Antibody Fv design against a Thermococcus HPr domain-containing protein

The target is an HPr domain-containing protein from Thermococcus: MKIRKKVVVKNPEGLHARPASELVKALLGVSSEVYIVYKGMKANAKSILNILSLGVDPGAEVEVIVSGEDAEKVIEIVEGILDGEAKK

The starting Fv, numbered sequentially along each chain: VH: EVQLVESGGGLVQPGGSLRLSCAASGFTSDQYLDHWVRQSPGKGLEWVARIFPYGSTRRYADSVKGRFTISADTSKNTAYLQMNSLRAEDTAIYYCSRRPIREKPGDEYWGQGTLVTVSS VL: DIQMTQSPILLSASVGDRVTITCRASQDVSYLFAWYQQRTNGSPRLLIYSALKLQSGVPSRFSGSRSGTDFTLTISSLQPEDEADYYCQQRWRPPYTFGAGTKVEIK

Predicted starting complex, target first:
Amino acid sequence: MKIRKKVVVKNPEGLHARPASELVKALLGVSSEVYIVYKGMKANAKSILNILSLGVDPGAEVEVIVSGEDAEKVIEIVEGILDGEAKK
Amino acid sequence: EVQLVESGGGLVQPGGSLRLSCAASGFTSDQYLDHWVRQSPGKGLEWVARIFPYGSTRRYADSVKGRFTISADTSKNTAYLQMNSLRAEDTAIYYCSRRPIREKPGDEYWGQGTLVTVSS
Amino acid sequence: DIQMTQSPILLSASVGDRVTITCRASQDVSYLFAWYQQRTNGSPRLLIYSALKLQSGVPSRFSGSRSGTDFTLTISSLQPEDEADYYCQQRWRPPYTFGAGTKVEIK
């Protein structure tokens, strides 16, 4: 099953080092394929280097693409990180 | 055995507070989403809040925002719902539900529910 | 908020009948959609996840389908133990709203 969803990155750190690291760690051992598309560039969300190369700043809109049996759970997790808050 | 057990329900006056607990046991995954869902005769099933403990993200229904706080203690494998400024319309059976990640794709578990009654 | 309009509210049928319950979302929710069963005095039980997929341990007489924003739960041959309330839920966007429910009763 393939799910595509547009998400605005509300995390005040965008998708930079800490949120990118959290995303890769959350997807560890997930069987679904996960991609983030931004400005025509497609990044493997399981690769920290791919994510960082996108240069996603706060307020940007990305497309999240999840393919697999657990796509429903996985897309909710990805959104949670993209919507995350500055740590307090 | 995999189990979720809610506790902390009871009778409370309007404006009062309660803290619900959802104790989990038998789960092997350390990554999951926990939800609180309530059920009342007037409103049926209503999603209340979600926590993803790993990413420290929380979401709330508008009806409870600012009054309820979802939290988790991962060392005790327990989720909490702190309910403040309770109103009569908060009267419901409160269920916790867990969706483990990296288990079977459809895996989802529910507790038995705990009754909260807000009345004078 | 995404509204979930469920019909019928009450369905009375005989053992062996094919039963169909429908749910319409007020906007696109893709396949992020679930069906639940709740028996008297029980907790909700997941039947169908991702609109189409049968949950482990659920009898194969249950199935789900999607056409745009219209979703259907089908029981191919109603059994006595299927007497329950049935709820749909969208899982696309918080608040993750439920339908009002369908009571299925045996004649």

All structures and binding effects described here are computed, not measured.

In trial 1, the binder with heavy-chain P105E/light-chain L32M is expected to bind the target far less avidly than the starting design, which remains the running best. The proline rests against target E69 and D70, and the leucine against target I3. The variant cannot be placed reliably. Glutamate may be repelled by that acidic patch, but either mutation could be responsible.

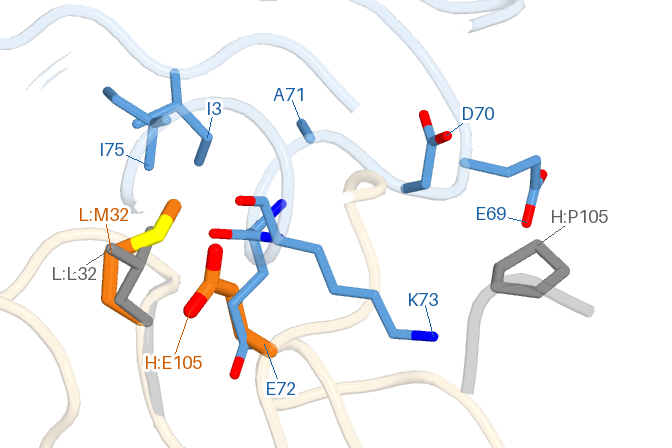
Heavy-chain P105E/light-chain L32M laid onto the earlier pose near target I3, E69 and D70, with old side chains gray, new ones orange and target residues blue. These views use one predicted model apiece and draw its polar contacts as dashes; the text goes by what most predictions agree on, which may be fewer bonds.

In trial 2, the heavy-chain S56R variant is predicted to be a stronger binder and becomes the running best. Serine only grazes target K87, whereas arginine lies against it and forms a salt bridge with target E22. Heavy-chain Y54 also leaves target K25, meets I81 and hydrogen-bonds to the E22 backbone. The gain may come from both the charge pairing and this neighbouring adjustment.

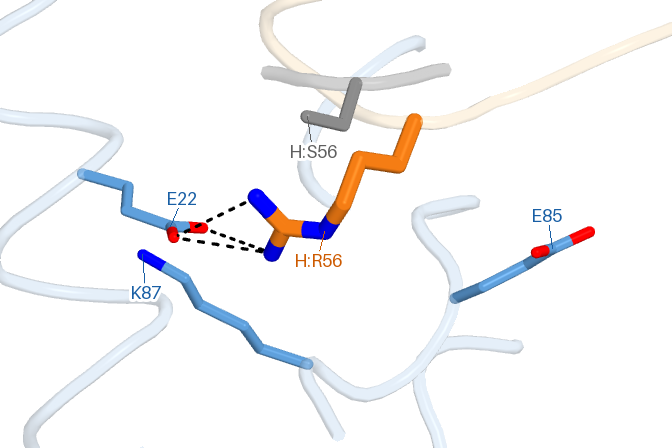
Heavy-chain S56R with target E22, E85 and K87.

In trial 3, given heavy-chain G55V/light-chain L32D, the binder is predicted to bind far worse, so neither mutation is kept. Valine reaches target K25 and I81 where glycine made only glancing contacts, while heavy-chain Y54 loses I81 and its hydrogen bond. Aspartate gives up leucine's contact with target I3 and sits beside the acidic E72. Crowding and repulsion are both plausible causes.

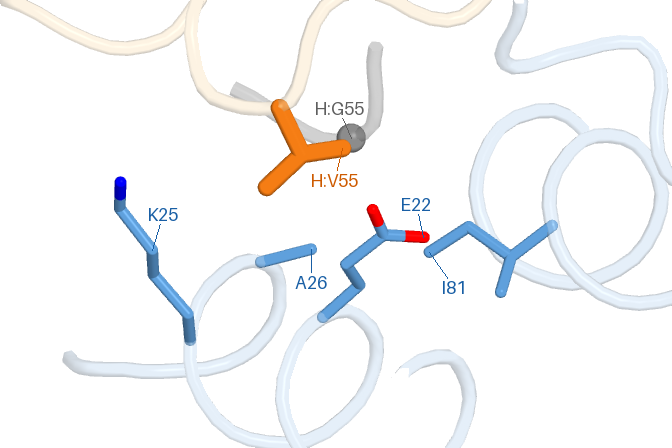
Heavy-chain G55V with target K25 and I81, the old binder laid onto the new pose.

In trial 4, the binder with heavy-chain R56Y is expected to bind less avidly than the running best. Tyrosine merely brushes target E85, and the salt bridge to E22 disappears, as do heavy-chain Y54's hydrogen bond and its contact with target I81. Bulk alone apparently cannot replace arginine, which stays.

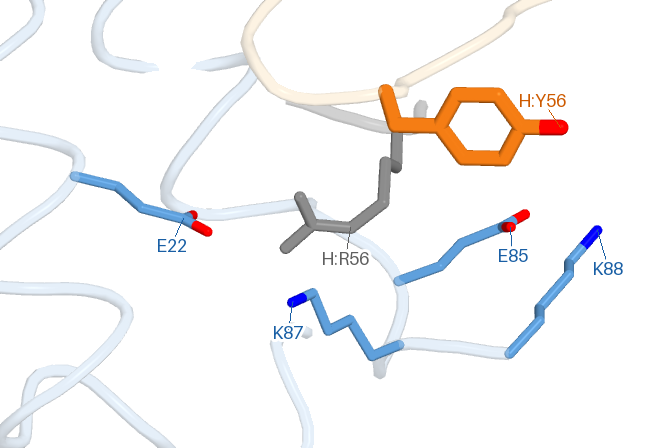
Heavy-chain R56Y with target E22, E85, K87 and K88.

In trial 5, the heavy-chain F52D variant is modelled as a weaker binder and is dropped. Phenylalanine covers target I77 and G80, which aspartate scarcely reaches, and the polar links from heavy-chain Y54 and R56 to target E22 are lost. A short, charged side chain seems poorly suited to this nonpolar helix surface.

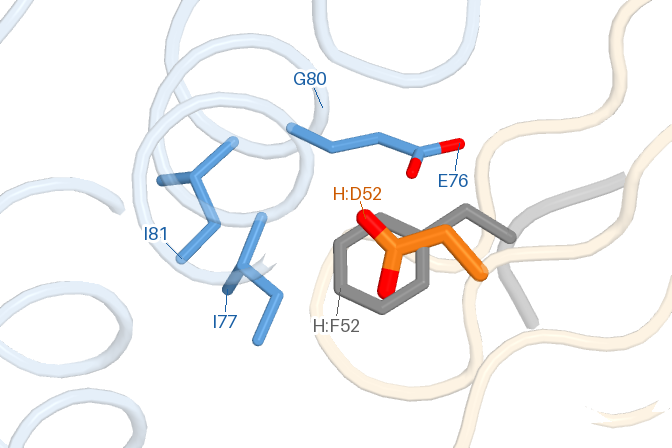
Heavy-chain F52D with target I77, G80 and I81.

In trial 6, given light-chain R93N, the binder is predicted to bind about as well as before, and the running best is unchanged. Arginine lies along target K5, despite their shared positive charge, and hydrogen-bonds to the K6 backbone. Asparagine instead hydrogen-bonds to K5. Relief from repulsion may offset the lost contacts.

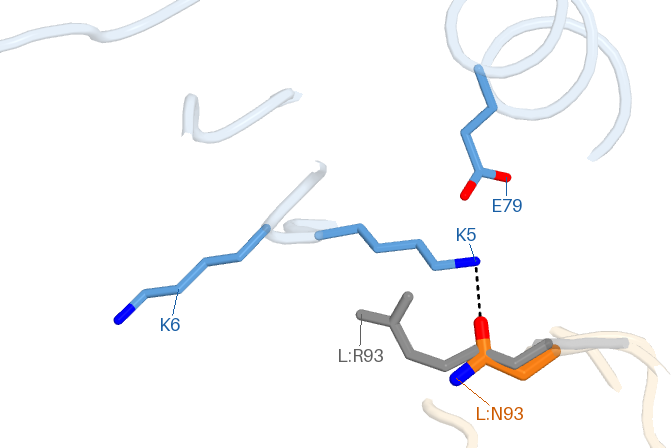
Light-chain R93N with target K5, K6 and E79.

In trial 7, the binder with heavy-chain G55S is computed to bind about as avidly as the running best, so glycine stays. Serine adds a hydrogen bond to the target G80 backbone and touches I81. However, heavy-chain R56 loses its salt bridge to target E22, and heavy-chain T57 comes off target G80. These changes appear to cancel.

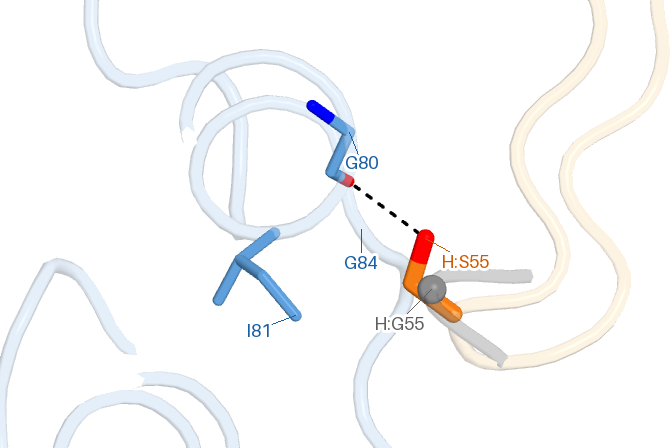
Heavy-chain G55S with target G80, I81 and G84.

In trial 8, the heavy-chain G55H/D107G variant is predicted to be a much weaker binder and is discarded. In the running best, G55 skims target G80, G84 and E85, and D107 has a backbone hydrogen bond with target K73. No dependable pose emerges for the variant. Histidine might crowd the interface, or glycine might loosen CDR-H3.

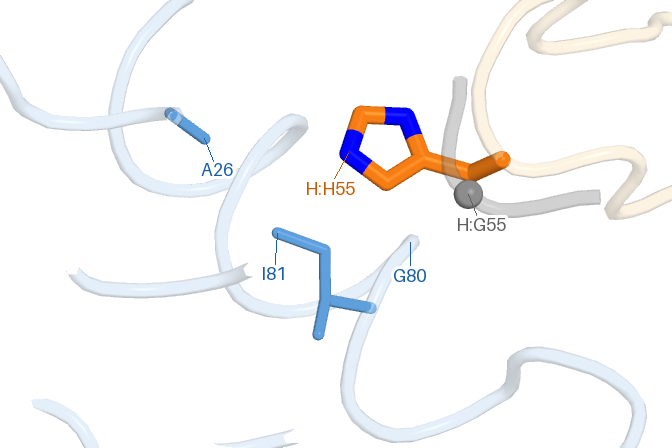
Heavy-chain G55H laid onto the earlier pose, with target A26, G80 and I81.

In trial 9, given heavy-chain F52W, the binder is expected to bind worse, so phenylalanine stays. Tryptophan keeps target I77 and trades G80 for A26 and I81, while heavy-chain Y54 loses I81 and its hydrogen bond to target E22. The larger ring may compete with its neighbour for the same surface.

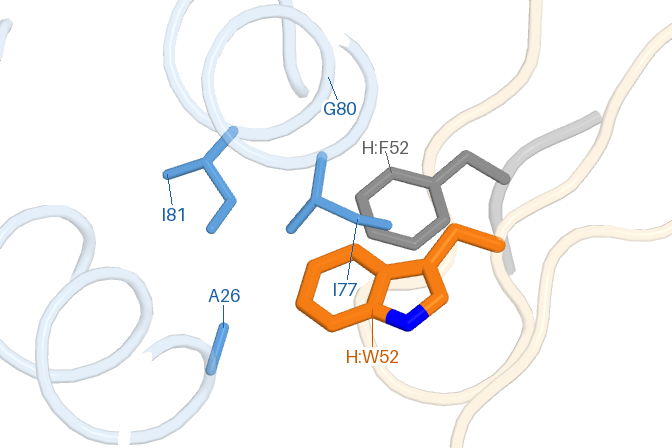
Heavy-chain F52W with target A26, I77, G80 and I81.

In trial 10, the binder with heavy-chain P100T/light-chain S30Y is predicted to bind far less avidly, and the pair is dropped. The proline has a backbone hydrogen bond with target K73, and the serine hardly meets target I3. The variant's placement is too uncertain for contacts to explain the result, though losing proline's rigidity could unsettle CDR-H3.

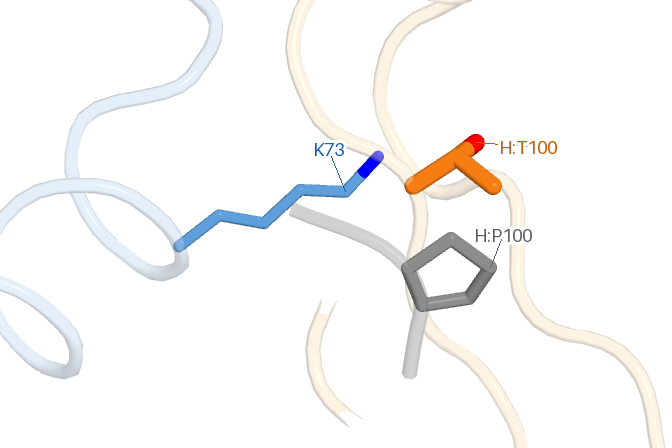
Heavy-chain P100T with target K73.

In trial 11, the heavy-chain R99S variant is computed to be a far weaker binder, so arginine stays. It forms salt bridges with target E72 and E76, which a short, neutral serine cannot reproduce. The variant has no reliable pose, but so large an effect from one mutation suggests that this charge pairing is central.

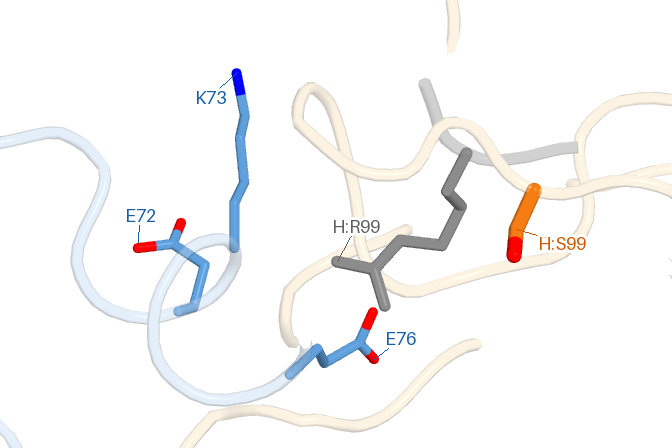
Heavy-chain R99S with target E72, K73 and E76.

In trial 12, given heavy-chain Y54W/light-chain S30Q, the binder is predicted to bind worse, and neither mutation is kept. Tryptophan still rests on target E22 and A26 but lacks tyrosine's hydrogen bond and I81 contact. Glutamine meets target I3 more fully than serine and hydrogen-bonds to the R4 backbone. The heavy-chain losses may outweigh these gains, although the effects are not isolated.

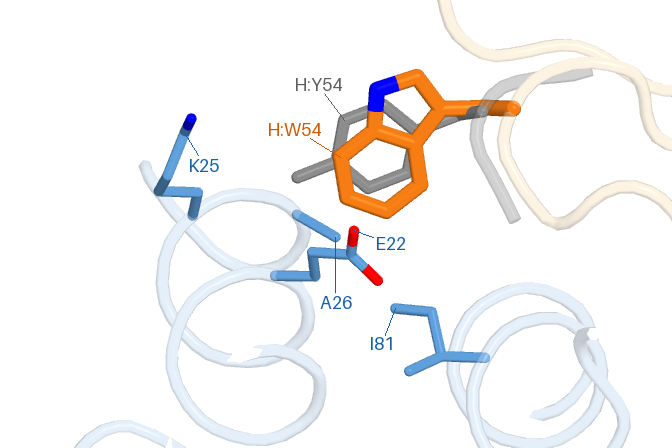
Heavy-chain Y54W with target E22, A26 and I81.

In trial 13, the binder with heavy-chain R56G is computed to bind less avidly than the running best, which stands. Glycine has no salt bridge to target E22 and little contact with K87. As with tyrosine here, heavy-chain Y54 loses its hydrogen bond and its hold on target I81, suggesting that arginine helps to position it.

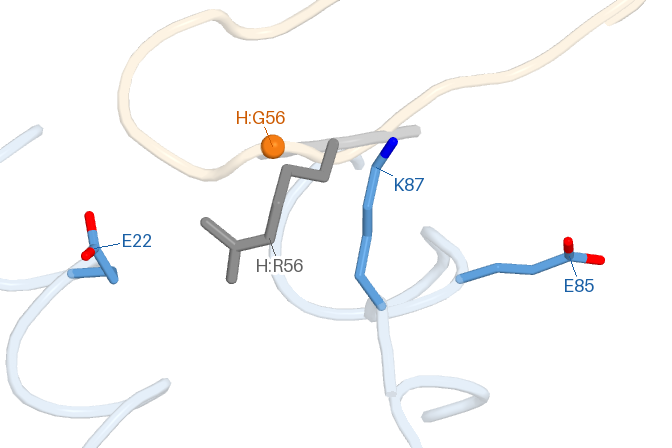
Heavy-chain R56G with target E22, E85 and K87.

In trial 14, the heavy-chain F52T/light-chain R93H variant is expected to be a weaker binder and is set aside. Threonine gives up target I77 and G80, while histidine only grazes target K5 and loses the bond to K6. Heavy-chain R50 gains a salt bridge to target E76, but heavy-chain Y54 again loses its hydrogen bond. This fits a preference for phenylalanine, though histidine may contribute.

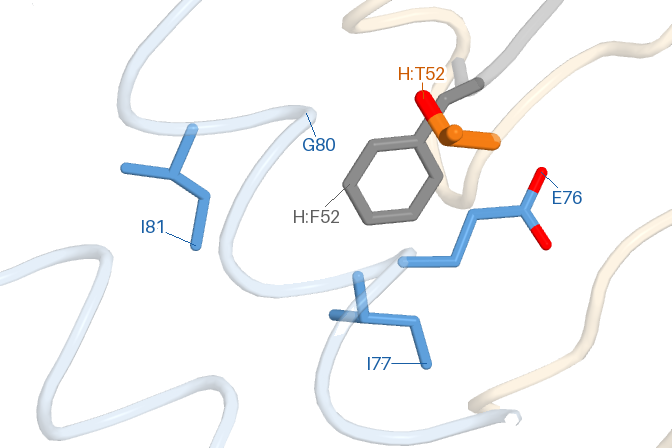
Heavy-chain F52T with target E76, I77 and G80.

In trial 15, given heavy-chain I101L, the binder is predicted to bind better, and the mutation joins S56R in the running best. Leucine keeps isoleucine's contact with target I77 and adds K73, while heavy-chain R102 reaches target V30. The different branching seems to fit better, even though heavy-chain R58 loses a salt bridge to target E85.

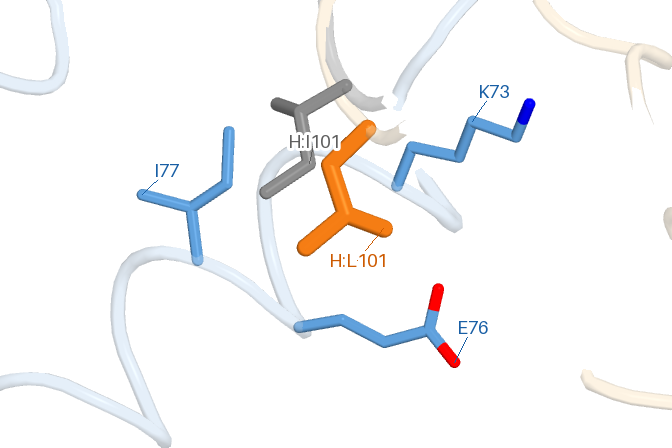
Heavy-chain I101L with target K73, E76 and I77.

In trial 16, the binder with heavy-chain Q31I/L33E is expected to bind more avidly than the running best, and both mutations are carried forward. Isoleucine extends glutamine's contact with target A26 to I77. Glutamate replaces leucine's packing against target E76 with a seemingly unfavorable meeting of negative charges. Heavy-chain R56 and R58 gain polar links to target E85, and heavy-chain R102 bonds to the target K25 backbone. These and the nonpolar contact may outweigh the repulsion, but neither mutation can be credited alone.

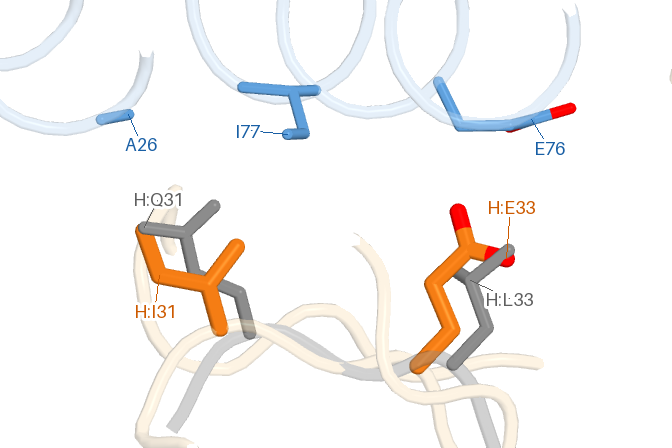
Heavy-chain Q31I/L33E with target A26, E76 and I77.

In trial 17, the heavy-chain L101G variant is predicted to be a weaker binder, so leucine stays. Glycine leaves target K73 and I77 almost untouched. Heavy-chain R102 also comes off target V30 and I77, and heavy-chain P105 loses its hydrogen bond to target K73. Leucine probably both fills space and steadies the loop.

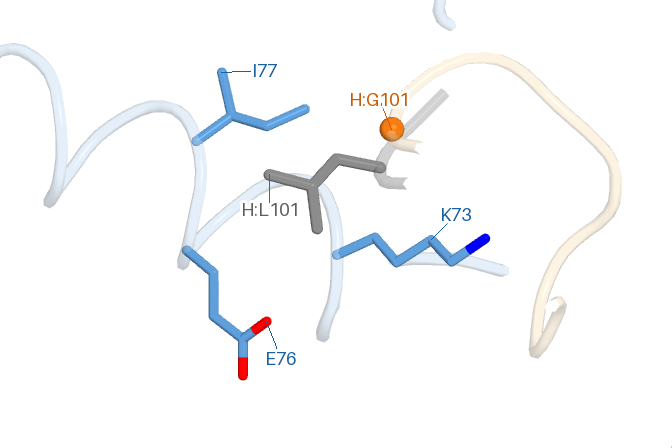
Heavy-chain L101G with target K73, E76 and I77.

In trial 18, given heavy-chain P105N/light-chain R91L, the binder is expected to bind far worse, and the pair is dropped. Proline's contacts with target D70 and K73 vanish, along with arginine's salt bridge to target E72. Neither replacement touches the target consistently, and the pose shifts. Either original residue, or both, may anchor the binder's orientation.

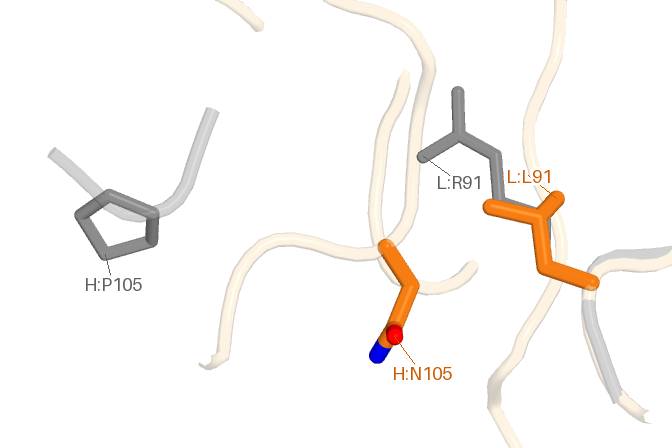
Heavy-chain P105N/light-chain R91L, with the old binder laid onto the new pose.

The overall best design carries heavy-chain Q31I/L33E/S56R/I101L and is predicted to bind far better than the start, with a confidently modelled interface: VH: EVQLVESGGGLVQPGGSLRLSCAASGFTSDIYEDHWVRQSPGKGLEWVARIFPYGRTRRYADSVKGRFTISADTSKNTAYLQMNSLRAEDTAIYYCSRRPLREKPGDEYWGQGTLVTVSS VL: DIQMTQSPILLSASVGDRVTITCRASQDVSYLFAWYQQRTNGSPRLLIYSALKLQSGVPSRFSGSRSGTDFTLTISSLQPEDEADYYCQQRWRPPYTFGAGTKVEIK

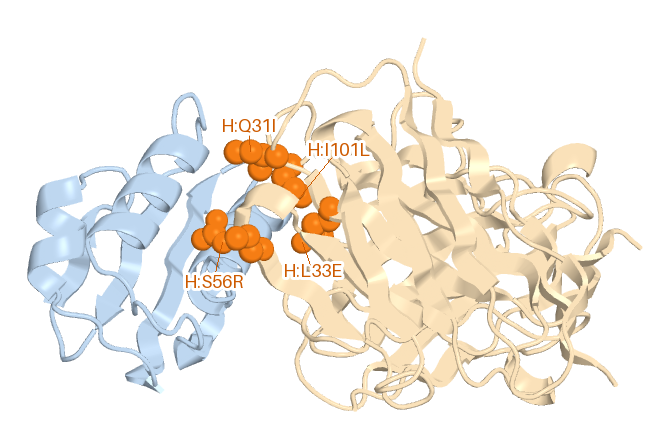
The final complex, with the target pale blue, the binder pale orange and side chains that differ from the start as orange spheres.

The predictions favor positive side chains facing the target's acidic residues. Heavy-chain R99, paired with target E72, is the clearest case. Light-chain R91 meets the same glutamate, though its evidence comes from a double mutation. Near target E22, heavy-chain position 56 favors arginine over serine, glycine or tyrosine.

Over the nonpolar surface of target A26, I77, G80 and I81, the predictions favor fit over size: phenylalanine at heavy-chain 52, leucine at 101, and probably tyrosine at 54 and isoleucine at 31. Every variant that loses the hydrogen bond from heavy-chain Y54 to target E22 is predicted to bind worse. Serine at heavy-chain 55 and asparagine at light-chain 93 are tolerated.

The predictions argue against shrinking heavy-chain R99 or L101, or replacing heavy-chain F52 with a small polar residue or a larger ring. More tentatively, since these changes come only in pairs, they disfavor bulk at heavy-chain 55, an acid at light-chain 32, and replacing heavy-chain P100, P105 or D107, which hold target K73 through backbone hydrogen bonds.